# Edits to an antibody Fv directed at Cgi121

The target was Cgi121, a subunit of the KEOPS complex from Methanonatronarchaeum.

Target sequence: MNDDAVKKIENSNEVVFKAGVVDIEDINLFLEVLDRHSGDGVVQAVDAGIVAGEEHLRHATLKAINSWKTNPISQSLGMEILLYIVGERQINKALEKAGVAEGSQEIVLVGIGEVGWSSLIEEIGLELDSSLINYNEDKLNKICKTFGIPDRELEAVGKMKTPYLVLERVTLLDTKK

Starting Fv, numbered sequentially along each chain: VH: QVQLQESGPGLVKPSETLSLTCTVSGSSSILANWHWVRQPPGKGLEGLGVINFLDETYYNSALMSRVTISKDNSKSQVSLKMSSLTAADTAVYYCARVGNLGGLLVWGQGTTVTVSS VL: DIQMTQSPSSLSASLGDRVTISCSASQGIDGELNWYQQKPDGTVKLLIYYAYRLQSGVPSRFSGSGSGTDYTLTISSLQPEDIATYYCQQSYEFLFTFGGGTKLEIK

In silico complex, binder last:
């Protein structure tokens, strides 16, 4: 039974994040390369501009794994991860808000399982920059727009507490199913 | 580079059980959802069912009493069994994999099954 | 099961024509609607996923639209290689269901 594999992934240090700059000529070919290198796991790419820190990514990914095994929104674990990172029930809205685009992109790759990271990074030409995972005030406007954080809420908690508001939106996705 | 290849008998007698195998190469099947789809001669595509990474199955309601889908991750195989065959079950049978964003992205070449006495 | 109703069942058009194919679901499917092309040799290819997103390698003359229960595939200028049968399919549920198909022929 696959229950042992799901438990291994859920509890594993195998959730890995790689961030950097990449030039994407074709989104679907790019995603095909990610799939080829994913091994027994999954790799998902998200716009780094909406990432509010490692805890945002880790919390969302663990929620997606749990949703996937119980009451999934989508047809793939990779898409489930994207939905939870954005806190968005509707697949097309999540892709618009956090999906990668053609051109020079700042991205975060979220991997689960045994991913061929070295060969993947080389093939796509990812220029690594782990600082892209961090929250900073340069991301504030995009994050507030993406997660629907009104000015009054931001004023109540303070701008440097924005990652907590993002975590709240991720957690609340389960109530929108 | 996921590749799918269906295999099984081309000719089967009425009342017997069809057994088809889809061999998967080039990617892991452990976290994917796998579908069987058929097409009778001159007719449209008909989804038979799906098996997800937890081995949960969902079947076409018209066929669910006769259809079983299973997988064996160690052999990279997805299997279809269909019991109580009739001439109406004559079709091309495909296996297919859902892509990362959605949709049946990767299809096997199909295998023709004829049910005849 | 979600029933998918596709119209017309067959269509004949001239090269360069704008072609429109309709698909209706028995319930709302939140844009989780895919389109496939089946060539005369039997080869099936994903054209469009999530109502309007083009799969890689699909010419830009193909487009999709719609929401709720009603969806449309459009070919803006029909080309000879577009002779095929077109299917819609919902992915809202794990059990995928297809429309009856639209056989497209060139006059």
């Amino acid at each position: 039974m696959n229950d042992d594999a799901v438990k291994k992934i859920e509890n594993s240090n195998e959730v890995v994040f790689k961030a950097g700059v990449v030039d994407i000529e074709d989104i679907n070919l790019f995603l095909e390369v990610l799939d080829r290198h994913s091994g027994d796991g999954v790799v998902q790419a998200v716009d780094a501009g909406i990432v509010a820190g490692e805890e945002h990514l880790r919390h969302a990914t663990l929620k997606a794994i749990n949703s996937w095994k119980t009451n999934p929104i989508s047809q793939s674990l990779g898409m489930e991860i994207l939905l939870y990172i954005v806190g968005e029930r509707q697949i097309n809205k999540a892709l618009e808000k956090a999906g990668v685009a053609e051109g020079s992109q700042e991205i975060v790759l979220v991997g689960i399982g045994e991913v061929g990271w070295s060969s993947l990074i080389e093939e796509i030409g990812l220029e690594l920059d782990s600082s892209l995972i961090n929250y900073n005030e340069d991301k504030l406007n995009k994050i507030c727009k993406t997660f629907g954080i009104p000015d009054r809420e931001l004023e109540a908690v303070g701008k440097m507490k924005t990652p907590y508001l993002v975590l709240e939106r991720v957690t609340l996705l389960d109530t929108k199913k | 580079q996921v590749q799918l290849q269906e295999s099984g008998p081309g000719l089967v007698k009425p009342s017997e059980t069809l057994s088809l195998t889809c061999t998967v190469s080039g990617s892991s099947s452990i976290l994917a959802n796998w579908h069987w789809v058929r097409q009778p001669p001159g007719k449209g595509l008909e989804g038979l069912g799906v098996i997800n990474f937890l081995d949960e199955t969902y079947y076409n309601s018209a066929l669910m009493s006769r259809v079983t889908i299973s997988k064996d991750n160690s052999k990279s195989q997805v299997s279809l069994k269909m019991s109580s065959l009739t001439a109406a079950d004559t079709a091309v049978y495909y296996c297919a994999r859902v892509g990362n964003l959605g949709g049946l992205l990767v299809w096997g070449q199909g295998t023709t099954v004829t049910v005849s006495s | 099961d979600i029933q998918m109703t596709q119209s017309p069942s067959s269509l004949s058009a001239s090269l360069g024509d704008r072609v429109t194919i309709s698909c209706s679901a028995s319930q709302g499917i939140d844009g989780e609607l895919n389109w496939y092309q089946q060539k005369p040799d039997g080869t099936v290819k994903l054209l469009i996923y999530y109502a309007y997103r083009l799969q890689s390698g699909v010419p830009s003359r193909f487009s999709g639209s719609g929401s709720g229960t009603d969806y449309t595939l459009t070919i803006s200028s029909l080309q000879p290689e577009d002779i095929a049968t077109y299917y819609c399919q919902q992915s809202y549920e794990f059990l995928f269901t297809f429309g009856g198909g639209t056989k497209l022929e060139i006059k």

All structures and binding outcomes were computed, and none was measured.

## Round 1: light-chain Y52R/S56K

The predicted outcome of light-chain Y52R/S56K for engagement of the target was a large loss. In the parent, Tyr52 lay against target Asn92 and hydrogen-bonded to Glu96, while Ser56 bonded to target Asp26 and touched Asn28. Both became long, positive side chains, but the variant could not be placed reliably, leaving the cause unknown. The starting design remained the parent.

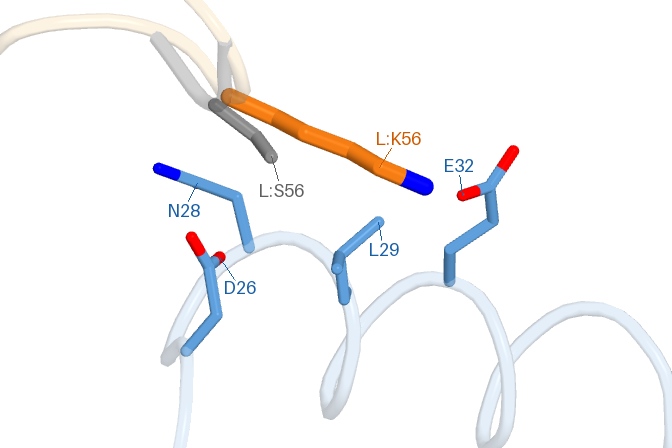
Light-chain S56K, laid onto the parent's pose near target Asp26 and Asn28, with the old side chain gray, the new one orange and target residues blue. Here and below, any dashes link polar atoms that lie close in one sampled model; the text counts only contacts that most of the models share.

## Round 2: heavy-chain L31F/N100L, light-chain A51T

With heavy-chain L31F/N100L and light-chain A51T in place, predicted binding was stronger than for the parent. Phe31 in CDR-H1 kept the leucine's contacts with target Ile9, Gly41 and Leu77 and also reached Ile112. Leu100 in CDR-H3 retained the backbone hydrogen bond to target Ser76 and added packing against target Leu31. Thr51 only grazed target Asn92. Fuller coverage of hydrophobic surface plausibly helped, though no edit was isolated. All three were carried forward.

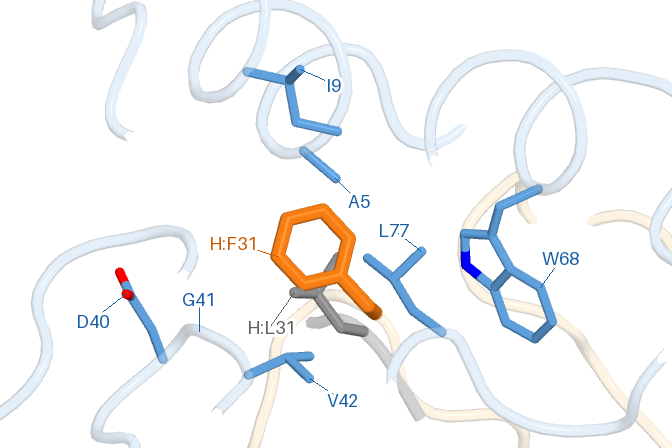
Heavy-chain L31F among target Ile9, Gly41, Trp68 and Leu77.

## Round 3: heavy-chain L100I/L105Y

With heavy-chain L100I/L105Y, the modelled complex seemed more loosely bound. Tyr105 packed against and hydrogen-bonded to target Glu32, which the leucine had only brushed, but light-chain Gln55 lost its own bond to that glutamate. Ile100 still met target Leu31 but lacked the backbone bond to Ser76, perhaps because branching near the backbone shifted the loop. Neither edit was kept.

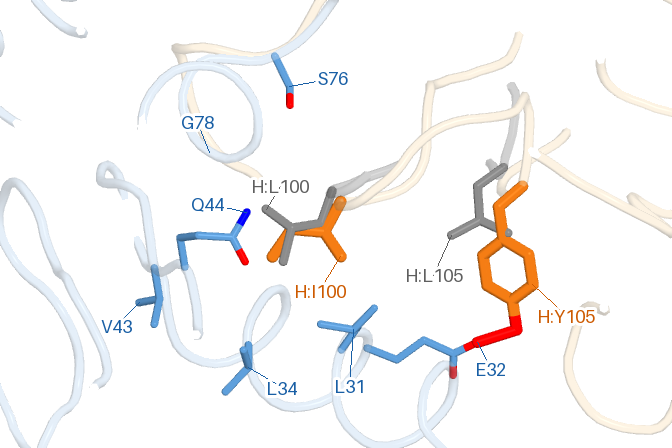
Heavy-chain L100I/L105Y beside target Leu31, Glu32 and Ser76.

## Round 4: light-chain R53H/F96V

On this prediction, light-chain R53H/F96V made binding stronger. His53 in CDR-L2 preserved a hydrogen bond to target Asn92 and packing on Leu95, although the arginine's bond to the Asn92 backbone disappeared. Val96 in CDR-L3 largely withdrew from target Gln75, and heavy-chain Val98 now packed there instead. The smaller residues may have let the loops settle, but the contacts did not clearly explain the gain. This variant became the parent.

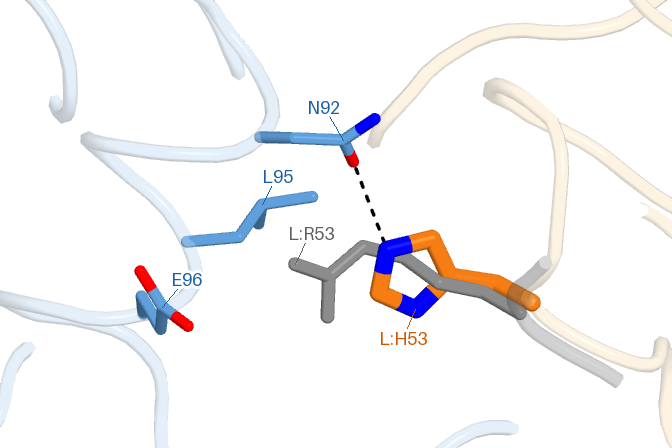
Light-chain R53H beside target Asn92, Leu95 and Glu96.

## Round 5: heavy-chain F31M, light-chain S56N/S91Y

The computed outcome of heavy-chain F31M with light-chain S56N/S91Y was a large loss. In the parent, Phe31 occupied a mostly hydrophobic target site, Ser56 touched target Asn28 and Leu29, and Ser91 fitted against target Gln75. Removing the ring at 31 or crowding Gln75 with tyrosine could have hurt, but no dependable pose emerged to show it. The parent stood.

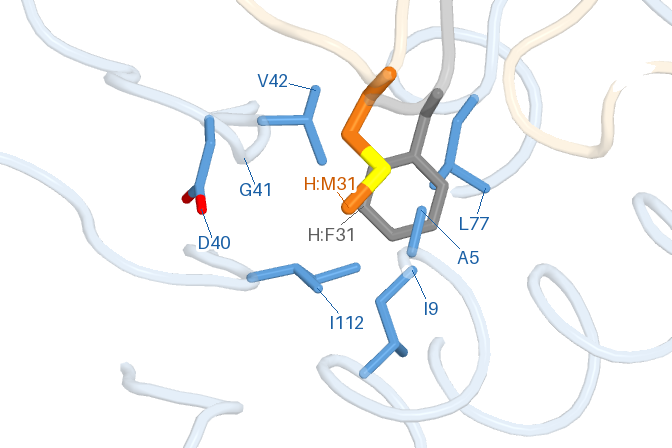
Heavy-chain F31M among target Ile9, Val42, Leu77 and Ile112.

## Round 6: light-chain E32L/E93T

With light-chain E32L/E93T in place, predicted binding was far weaker than for the parent. Leu32 in CDR-L1 still packed against target Ile91 but could not replace the glutamate's salt bridge to Arg89. Thr93 kept the backbone bond to target Gln75. The missing charge pair was a plausible cause, though the edits were not separated. Both were dropped.

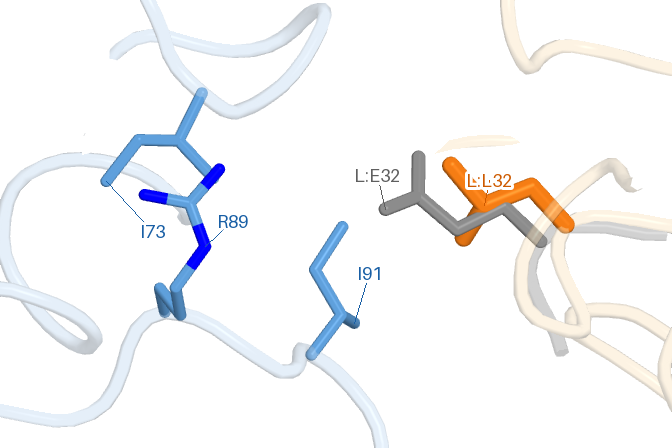
Light-chain E32L near target Arg89 and Ile91.

## Round 7: heavy-chain S27M, light-chain V96Y

With heavy-chain S27M and light-chain V96Y, the modelled complex seemed much more loosely bound. Ser27 had only skimmed target Arg36 and Gly39, and Val96 had skimmed target Gln75. Both replacements added bulk, but the variant's placement was too uncertain to reveal any clash. The parent was retained.

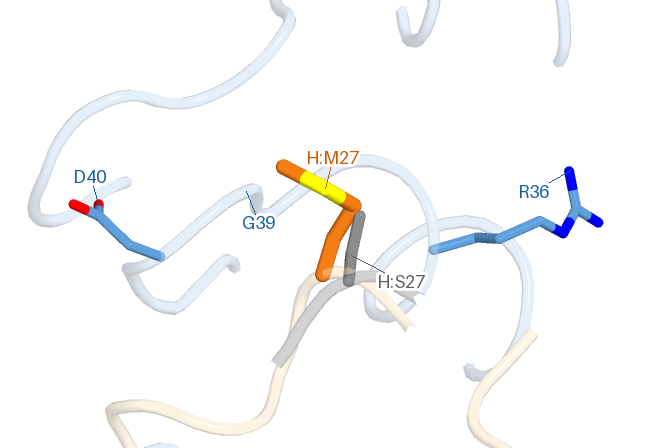
Heavy-chain S27M, laid onto the parent's pose near target Arg36, Gly39 and Asp40.

## Round 8: heavy-chain S29N, light-chain Y50M/S56M

On this prediction, heavy-chain S29N with light-chain Y50M/S56M made binding far weaker. Met50 reproduced the tyrosine's contacts with target Ile91 and Asn92, and Met56 the serine's with target Asn28 and Leu29. Asn29, however, lost the serine's hydrogen bond to the target Gly41 backbone, and neighboring heavy-chain Ile30 lost its backbone bond to target Asp40. A loosened CDR-H1 was one possible explanation. None was kept.

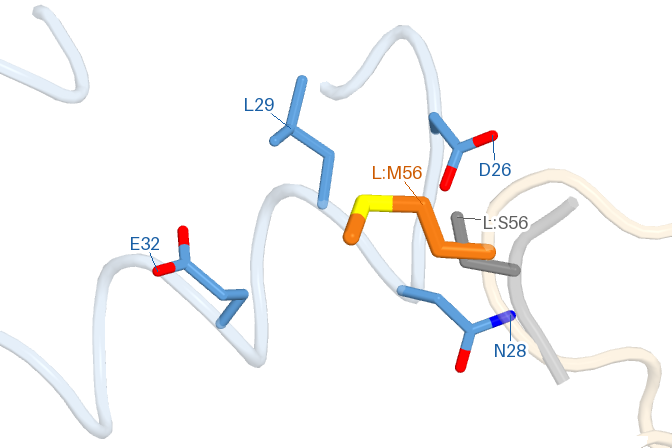
Light-chain S56M beside target Asp26, Asn28 and Leu29.

## Round 9: heavy-chain S27L, light-chain V96Y

The predicted outcome of heavy-chain S27L with light-chain V96Y was a large loss. As in round 7, slight contacts with target Arg36, Gly39 and Gln75 were given larger side chains, and no reliable pose resulted. Tyr96 was common to both rounds, but so was a hydrophobic residue at 27, so neither could be singled out. The parent was unchanged.

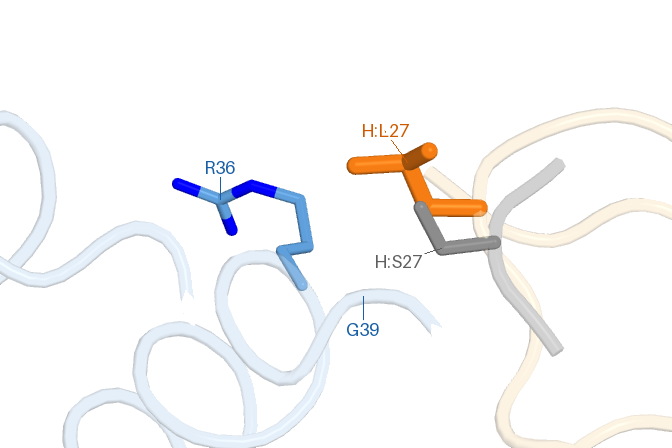
Heavy-chain S27L near target Arg36 and Gly39.

## Round 10: heavy-chain F31L, light-chain S91N

With heavy-chain F31L and light-chain S91N in place, predicted binding was far weaker than for the parent, and the pose was uncertain. The edits removed the ring that reached target Ile112 and enlarged the serine beside target Gln75. Because the starting design had accommodated leucine at 31, suspicion also fell on Asn91 or the combination. Both were discarded.

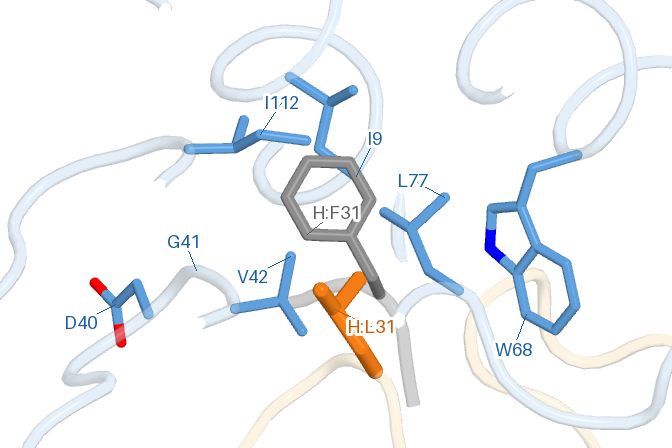
Heavy-chain F31L among target Ile9, Trp68, Leu77 and Ile112.

## Round 11: heavy-chain V98T, light-chain D30E

With heavy-chain V98T and light-chain D30E, the modelled complex seemed much more loosely bound. The longer Glu30 formed a salt bridge with target Arg89, which the aspartate had scarcely reached, but light-chain Glu32 lost its bridge to the same arginine. Meanwhile the more polar Thr98 gave up most of the valine's packing on target Gln75. The new charge pair apparently just replaced the old one. The parent stood.

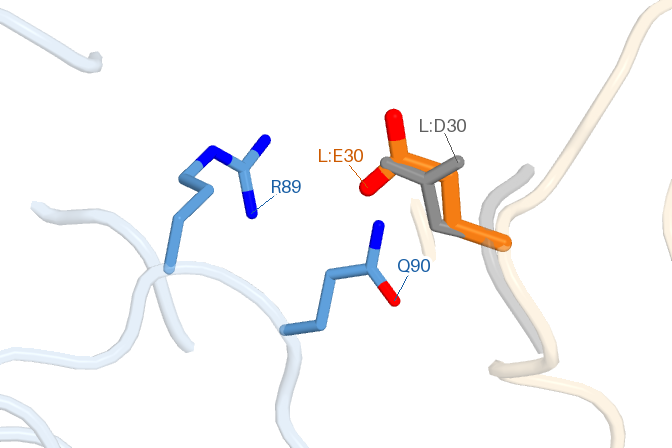
Light-chain D30E beside target Arg89 and Gln90.

## Round 12: heavy-chain L101T, light-chain E93S

On this prediction, heavy-chain L101T with light-chain E93S made binding far weaker. Leu101 in CDR-H3 had spanned target Leu31, Met79 and Leu95, whereas the shorter, polar threonine no longer reached Leu95. Ser93 kept the backbone bond to target Gln75. Poorer hydrophobic packing may have contributed, as might the loss of the Glu93 side chain, also absent in round 6. Neither edit was kept.

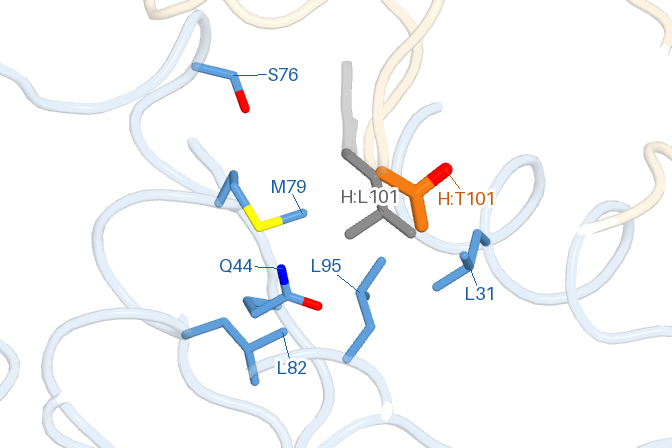
Heavy-chain L101T near target Leu31, Met79 and Leu95.

## Round 13: heavy-chain D55G/L101T, light-chain F94M

The predicted outcome of heavy-chain D55G/L101T with light-chain F94M was essentially no change. Gly55 in CDR-H2 gave up a marginal contact with target Met1. Met94 in CDR-L3 kept the phenylalanine's packing on target Pro72, added Ser74 and made a backbone bond to Gln75. Thr101 only grazed the patch that leucine had filled, so gains and losses may have cancelled. The parent was retained.

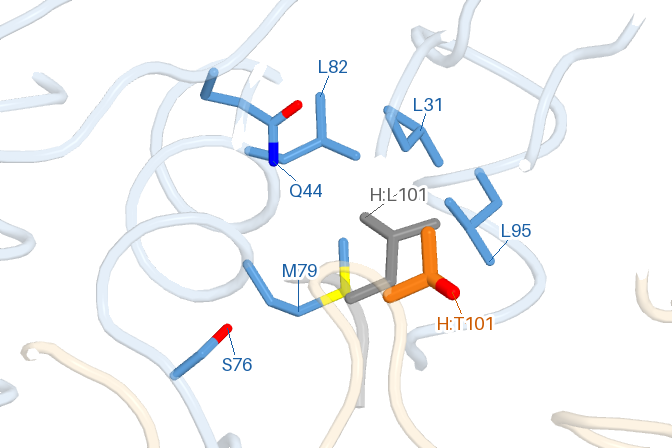
Heavy-chain L101T beside target Leu31, Met79, Leu82 and Leu95.

## Round 14: heavy-chain D55G, light-chain F94M

With heavy-chain D55G and light-chain F94M in place, predicted binding was stronger than for the parent. Gly55 brushed target Asn2, to which heavy-chain Phe53 gained a backbone bond, perhaps through added loop freedom. Met94 only lightly touched target Pro72, Ser74 and Gln75, so its contacts did not explain the gain. This variant differed from round 13 solely by retaining Leu101, which isolated leucine's advantage over threonine. Both edits were kept.

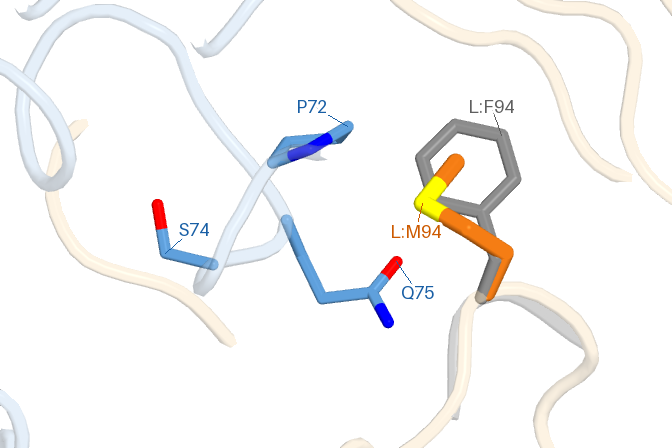
Light-chain F94M beside target Pro72, Ser74 and Gln75.

## What the target wants from a binder

The best design came from round 14 and was predicted to bind far more strongly than the start. It carried heavy-chain L31F/D55G/N100L and light-chain A51T/R53H/F94M/F96V.

Final sequence: VH: QVQLQESGPGLVKPSETLSLTCTVSGSSSIFANWHWVRQPPGKGLEGLGVINFLGETYYNSALMSRVTISKDNSKSQVSLKMSSLTAADTAVYYCARVGLLGGLLVWGQGTTVTVSS VL: DIQMTQSPSSLSASLGDRVTISCSASQGIDGELNWYQQKPDGTVKLLIYYTYHLQSGVPSRFSGSGSGTDYTLTISSLQPEDIATYYCQQSYEMLVTFGGGTKLEIK

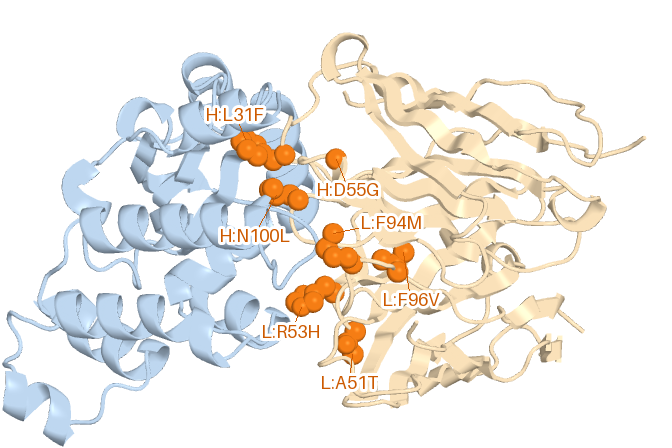
The final complex, with the target pale blue, the binder pale orange and side chains differing from the start as orange spheres.

The predictions favored hydrophobic heavy-chain residues at two sites: phenylalanine at 31 against target Ile9, Val42, Leu77 and Ile112, and leucines at 100 and 101 across target Leu31, Leu34, Met79 and Leu95. Leu101 had the most direct support.

Around these, the favored design kept complementary charges, pairing heavy-chain Arg97 with target Asp35 and light-chain Glu32 with target Arg89. Heavy-chain Ser29 and Ile30 bonded to the target backbone at Gly41 and Asp40, and light-chain His53 bonded to target Asn92. Target Gln75 was met by compact side chains, heavy-chain Val98 and light-chain Ser91, and by the CDR-L3 backbone.

The predictions disfavored threonine at heavy-chain 101. On the weaker evidence of combined edits, they also argued against enlarging heavy-chain Ser27 or Ser29 or light-chain Ser56, Ser91 or Val96, removing light-chain Glu32 or Glu93, and adding polar contacts that merely displaced existing ones.